Engineer: The target is a carrier domain-containing protein from Pseudomonadota.

Target sequence: MDTRHTLRELLRQELDLGARADALADDTPLLGAVPELDSMAVIAVITALEEQFGLTLEDADIDGSTFATFGSLHQFITEHLAG

Starting minibinder: SRRLRELRKLLENARLARRFLQGHLANSQRALHDTQTGPAAGTPAGKARIKELKDAIEWIHRQLEKVNKLEAETKAAIARVAN

Predicted complex (target, then binder):
Amino acid sequence: MDTRHTLRELLRQELDLGARADALADDTPLLGAVPELDSMAVIAVITALEEQFGLTLEDADIDGSTFATFGSLHQFITEHLAG
Amino acid sequence: SRRLRELRKLLENARLARRFLQGHLANSQRALHDTQTGPAAGTPAGKARIKELKDAIEWIHRQLEKVNKLEAETKAAIARVAN
Repeated sequence: MDTRHTLRELLRQELDLGARADALADDTPLLGAVPELDSMAVIAVITALEEQFGLTLEDADIDGSTFATFGSLHQFITEHLAG
Repeated sequence: SRRLRELRKLLENARLARRFLQGHLANSQRALHDTQTGPAAGTPAGKARIKELKDAIEWIHRQLEKVNKLEAETKAAIARVAN
């Protein structure tokens, strides 16, 4: 329902951010800026996105800016839910 | 089997993570080149940005090494379960 809230909670849980997740805004950098979001964490987040949002991700859907910020990740999710 | 299905999903998601990291690497490399050849390159701000980008590129390379290792290990695990 509230995709931004759901994504914030997903990141809070997968990355163990606690209260820091409350500060996630659209312009908050993620990949390379959040130390917890390393290669293993990206894999875990992808898995959680597919399960939580019912997504099936394909190679063609992926580009290098998806994990750049909270906002770009949120936009990626909303675009895939809308089809 | 369930273990085999889980390993194959892990491998698929590791490959997706690698594509995110490769895209991020390409974007960072482009930004580094643009900063190095741009008007700010000799300024204190430009030099700080260049260092920041070089550090980020090194970090991304380390993450790609970890993903490559995970892919190899996962493929080996699949082969053992399948045989």

Analyst: All structures and outcomes here are computed predictions, not measurements.

Engineer: The first trial is N13R+A40G. Binder N13, on helix 1, rests against target I46 and hydrogen-bonds to T47; binder loop residue A40 has no steady contact. Does the pair disrupt association?

Analyst: No, predicted association improves, and this becomes the incumbent. R13 packs against target I46 and T47 and takes over binder K9's salt bridge to E50. Since G40 makes no steady contact, arginine is the likelier contributor, but neither change is isolated.

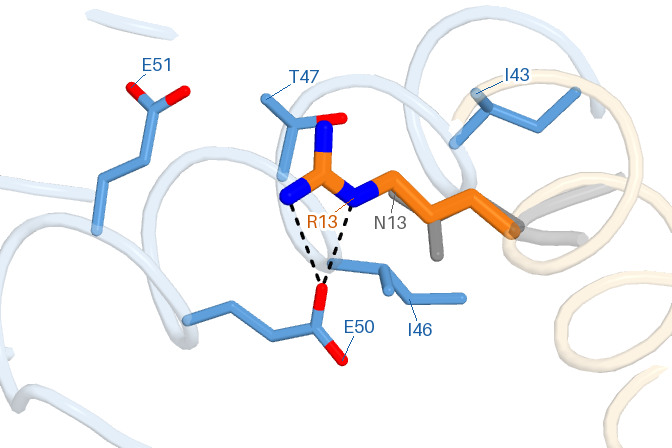
N13R beside target I46, T47 and E50, with the old side chain gray, the new one orange and target residues blue. The close-ups each come from a single predicted structure, whose polar contacts are dashed; the text counts only contacts that most of the models share.

Engineer: Binder G23, on helix 1, only grazes target G64. Good or bad for binding: G23R?

Analyst: Very bad, by prediction, so it is dropped. No reliable pose emerges. Perhaps this arrangement cannot accommodate a long side chain where glycine sits.

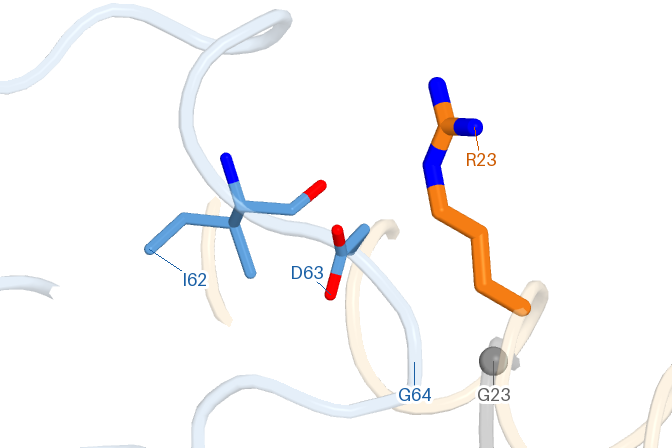
G23R with target I62, D63 and G64.

Engineer: Binder F20 nestles among target I46, I62, T66 and F67. Your verdict on F20M: tighter, looser or the same?

Analyst: About the same predicted binding, so F20 stays. Methionine touches target L31, V42, I62 and F67, while neighboring contacts adjust. A flexible hydrophobic chain apparently substitutes for the ring on this greasy patch.

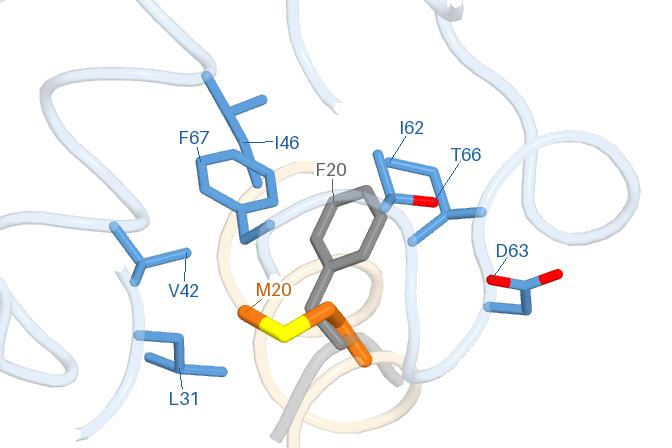
F20M among target L31, V42, I46, I62, T66 and F67.

Engineer: On helix 2, binder Q63 packs against target S39 and hydrogen-bonds to its backbone and side chain. Does Q63T push affinity up or down?

Analyst: Far down, the prediction says, with no convincing placement of the binder. Threonine is probably too short to reach those hydrogen bonds.

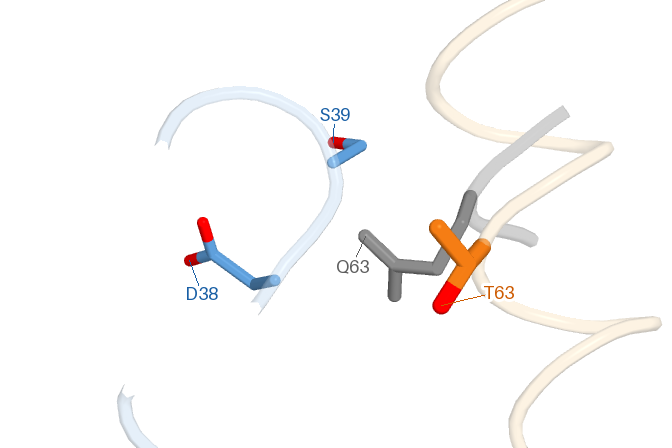
Q63T beside target D38 and S39.

Engineer: Binder R13 contacts target I46, T47 and E50, while binder H24 leans on target L31 and hydrogen-bonds to its backbone. Does R13L+H24W make the binder less effective?

Analyst: Yes, it is predicted to bind far less effectively, and its pose is uncertain. Leucine cannot form a salt bridge and tryptophan may crowd target L31, but either change could be responsible.

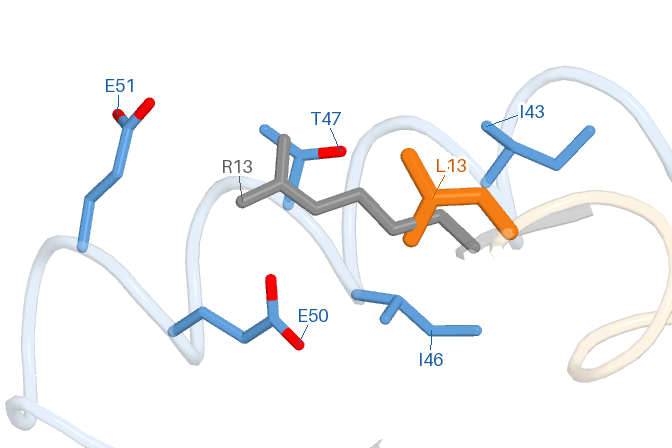
R13L with target I46, T47 and E50.

Engineer: Suppose the incumbent acquires R13A, trimming the side chain that reaches target I46, T47 and E50. Which way would binding move?

Analyst: Downward, by prediction. Alanine only brushes target I43, I46 and T47, and probably offers too little surface to replace arginine's contacts.

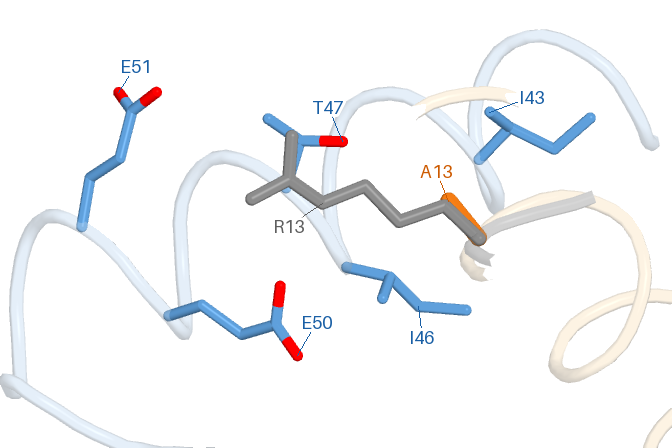
R13A with target I43, I46, T47 and E50.

Engineer: R13D reverses the binder charge paired with target E50. Does it disrupt association?

Analyst: No, modelled association is essentially unaffected, and R13 stays. Aspartate sits near the like charge of target E50 but hydrogen-bonds to T47. Binder K9 regains its bridge to E50, and binder V67 meets target S39, which may offset the repulsion.

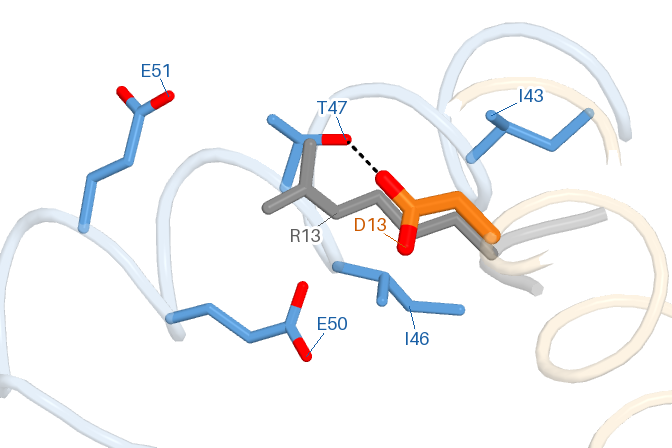
R13D near target I46, T47 and E50.

Engineer: Binder L16 lies against target I46, L57 and I62. Is L16I good or bad for binding?

Analyst: Bad, in the prediction. Isoleucine keeps those partners and adds target E58, so the contacts do not explain the loss. Branching next to the backbone may suit the helix less well.

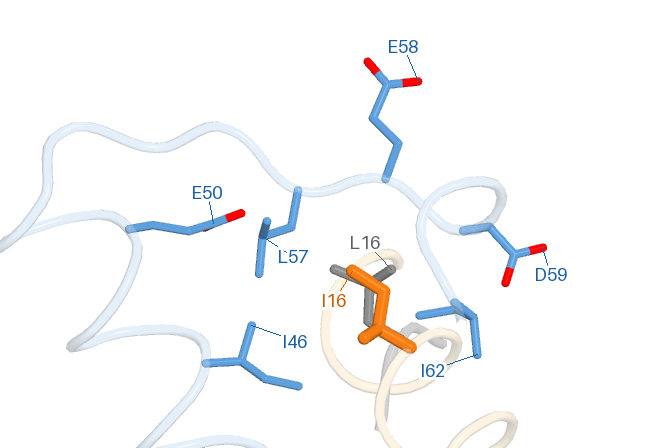
L16I among target I46, L57, E58 and I62.

Engineer: Binder A17 tucks against target V42 and I43. Tighter, looser or the same with A17F?

Analyst: Much looser predicted binding, without a dependable pose. Alanine likely lets helix 1 approach closely, and a phenyl ring would hold the surfaces apart.

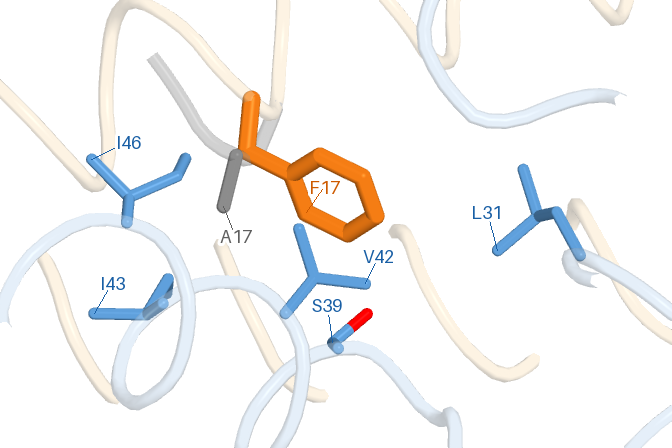
A17F facing target S39, V42 and I43.

Engineer: Binder L21 touches target L31 and S39. In your opinion, does L21Q move affinity up or down?

Analyst: Sharply down, as computed. No trustworthy pose results, but a polar amide is plausibly a poor partner for the hydrocarbon side chain of target L31.

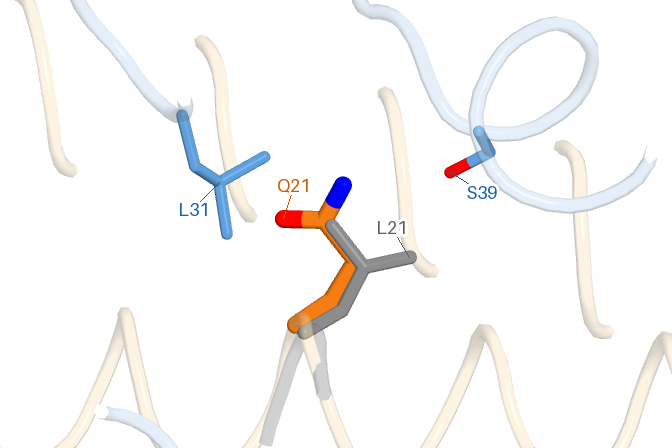
L21Q beside target L31 and S39.

Engineer: R13T gives up the binder's arginine against target I46, T47 and E50. Is binding less effective?

Analyst: No, it is expected to be about equally effective, and the incumbent stands. Threonine packs against target I43 and I46, and binder K9 again bridges to E50. Both threonine and aspartate restore that bridge, whereas alanine does not, which may explain their different outcomes.

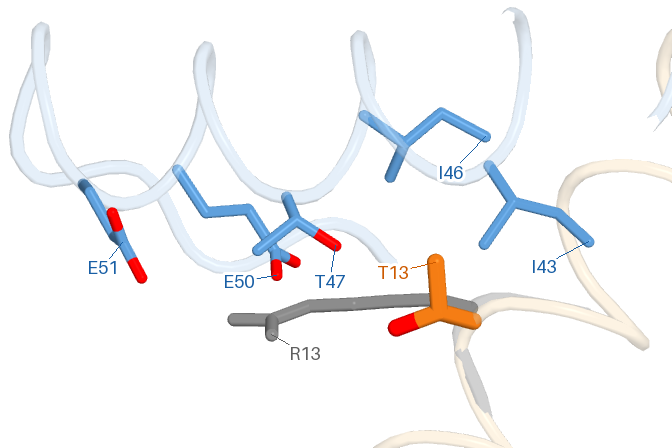
R13T with target I43, I46 and E50.

Engineer: Binder A17 sits against target V42 and I43, and binder Q63 hydrogen-bonds to target S39. If the incumbent takes A17Y+Q63L, where does binding go?

Analyst: Steeply downward in the prediction, with no settled pose. Tyrosine may be too bulky, and leucine's side chain cannot hydrogen-bond. Their shares of the damage cannot be separated.

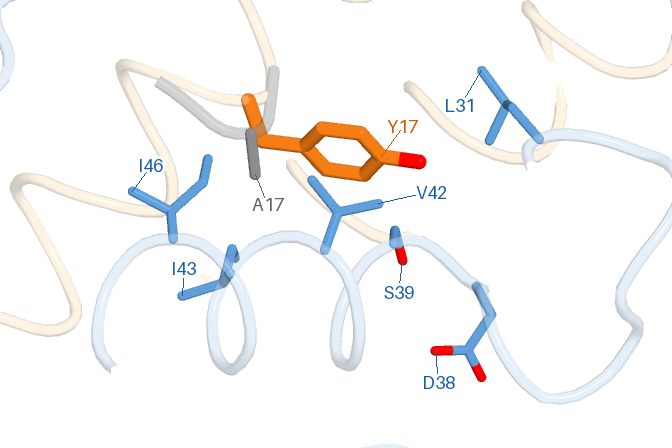
A17Y near target S39, V42 and I43.

Engineer: Binder R62, on helix 2, has no lasting target contact. Does R62A disrupt association?

Analyst: No, predicted association is about the same, so R62 remains. Alanine finds no partner either, suggesting that this position lies outside the interface.

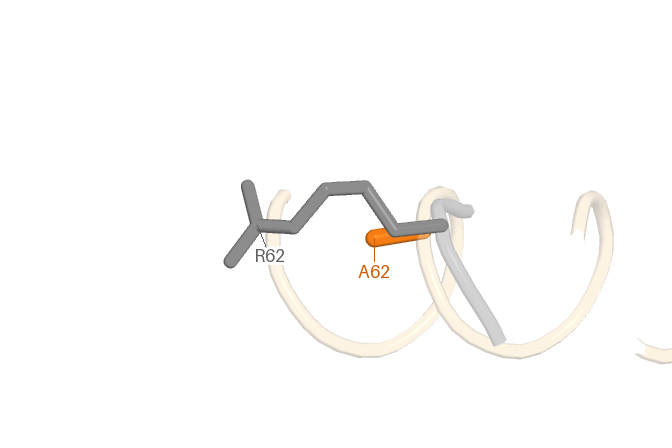
R62A, with no target residue close enough to draw.

Engineer: Q63E puts an acid in place of the binder amide that hydrogen-bonds to target S39. Good or bad?

Analyst: Good for predicted binding, and it joins the incumbent. Glutamate keeps the packing and the hydrogen bonds to S39's backbone and side chain. It has glutamine's reach, unlike threonine, and its charged oxygens may accept hydrogen bonds strongly enough to outweigh repulsion from nearby target D38.

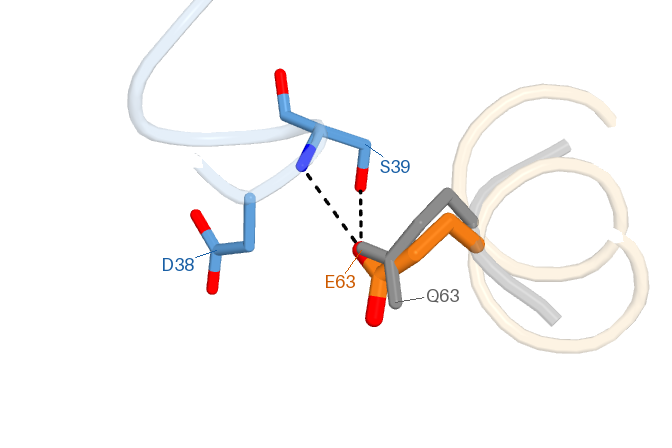
Q63E beside target D38 and S39.

Engineer: Binder A17 meets target V42 and I43, while binder H24 rests on target L31. What is the verdict on A17L+H24Y?

Analyst: Far looser, as modelled. L17 touches target S39, V42 and I43, and Y24 still meets L31. However, binder R13 trades target T47 for I43, and binder R19 and L21 lose their packing against target I62 and S39, respectively. Bulk at 17 may unsettle its neighbors, although tyrosine could contribute.

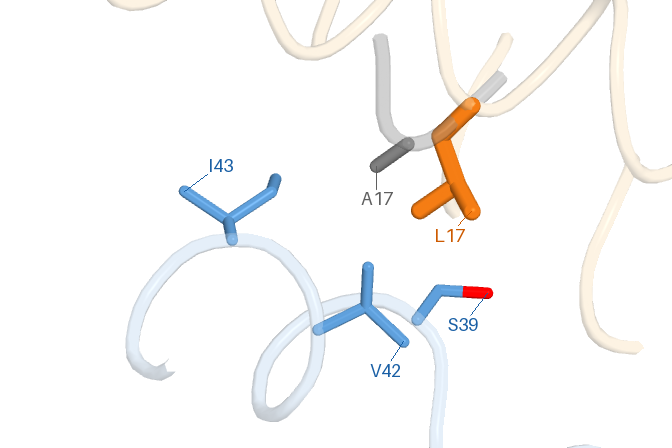
A17L facing target S39, V42 and I43.

Engineer: A17H+F20L changes both the binder's alanine against target V42 and I43 and its ring in the patch around target I62. Affinity up or down?

Analyst: Predicted affinity goes far down, and no clear pose emerges. Histidine fits the pattern of crowding at 17, but losing the ring at 20 may also matter.

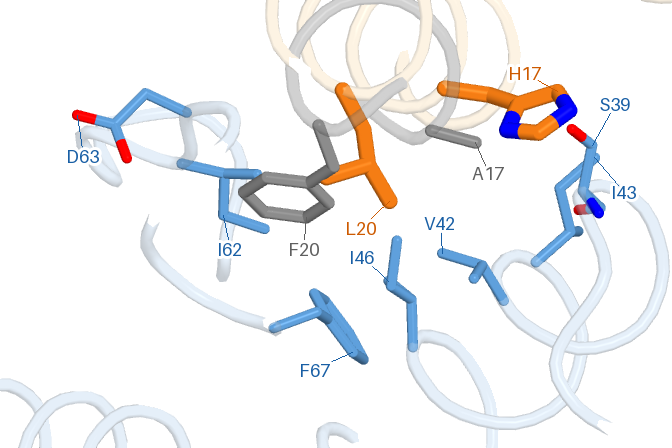
A17H+F20L with target V42, I43, I62 and F67.

Engineer: Now G23R is tried on the incumbent carrying E63. The binder's glycine still just skims target G64. Does the change make binding less effective?

Analyst: No, it is predicted to be more effective, and this becomes the incumbent. R23 hydrogen-bonds to the backbones of target D59 and I62, and the pose shifts. Binder A14 gains target M40, binder L16 gains I43, and binder A17 gains S39, while binder R13 lets go of I46, T47 and E50.

Arginine is well suited to reaching backbone carbonyls. Only Q63E distinguishes this design from the earlier G23R trial, so glutamate may anchor the binder well enough to permit the new pose.

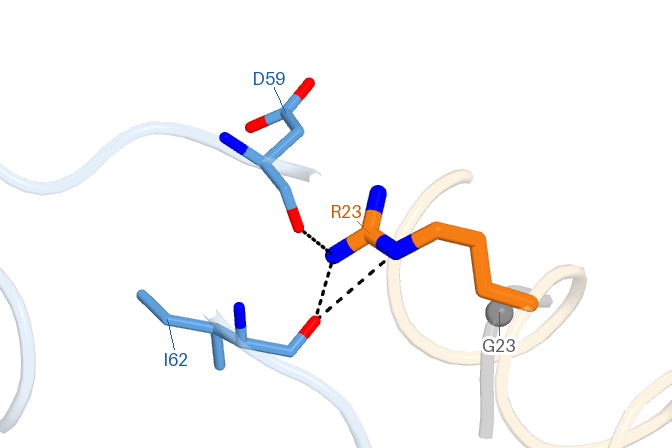
G23R with target D59 and I62, the old binder laid onto the new pose.

Engineer: Binder K9 currently has no steady partner on the target. Which way would binding move with K9Y?

Analyst: Probably nowhere; the prediction stays flat and K9 is kept. Tyrosine makes no steady contact either, so this position seems to matter little in this pose.

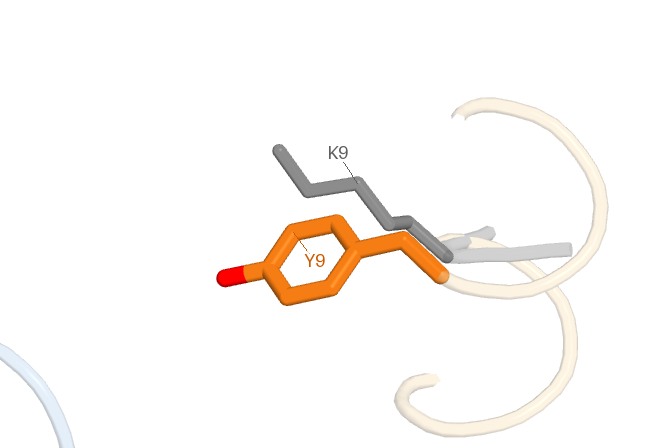
K9Y, with no target residue near enough to draw.

Engineer: Binder A17 now touches target S39 and M40, and binder F20 meets target L31, V42, I62, D63 and G64. Does A17T+F20L disrupt association?

Analyst: Yes, computed association weakens, so the pair is dropped. The pose shifts, placing T17 against target S39, V42 and I43, and L20 against I62 and F67. Binder R13 recovers target I46 and T47, but binder A14, L16 and L21 lose M40, I43 and S39, respectively. Extra bulk at 17, reduced coverage at 20, or both may undo the previous fit.

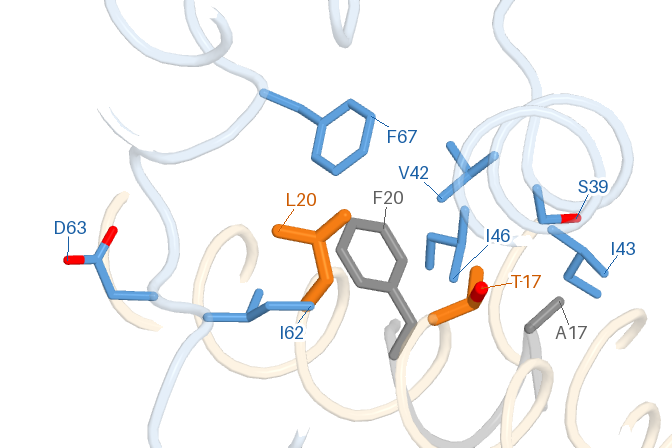
A17T+F20L with target S39, V42, I43, I62 and F67.

Engineer: Which design is best overall?

Analyst: The one carrying N13R+G23R+A40G+Q63E. It is predicted to bind far better than the start, with a confidently modelled interface.

Final sequence: SRRLRELRKLLERARLARRFLQRHLANSQRALHDTQTGPGAGTPAGKARIKELKDAIEWIHRELEKVNKLEAETKAAIARVAN

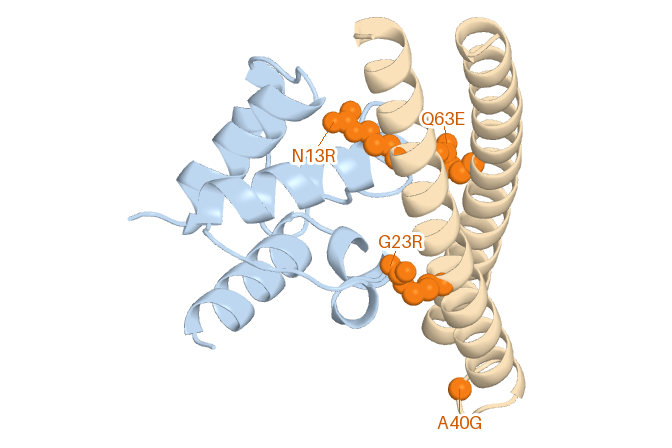
The final complex, with the target pale blue, the binder pale orange and side chains that differ from the start as orange spheres.

Engineer: What does this target want from a binder?

Analyst: The predictions favor a close hydrophobic fit along helix 1: leucine at binder 16 against target I43, small alanine at 17 against S39 and M40, phenylalanine at 20 among L31, V42 and I62, and leucine at 21 by S39. Methionine also serves at 20 in the earlier pose. Binder H24 and W59 cover target L31, binder A14 and L70 cover M40, and binder R19 pairs with D59, though none of these is tested alone.

They also favor long polar side chains that reach the target's backbone: glutamate at binder 63 for target S39 and, with that in place, arginine at binder 23 for target D59 and I62. Before the pose shifts, binder 13 accepts arginine, threonine or aspartate, but fares worse with alanine.

They argue against shortening binder 63, putting a polar amide at 21 or using isoleucine at 16. Every design that enlarges 17 also loses ground, though only phenylalanine is tried there alone. The single changes away from the interface bring no predicted gain.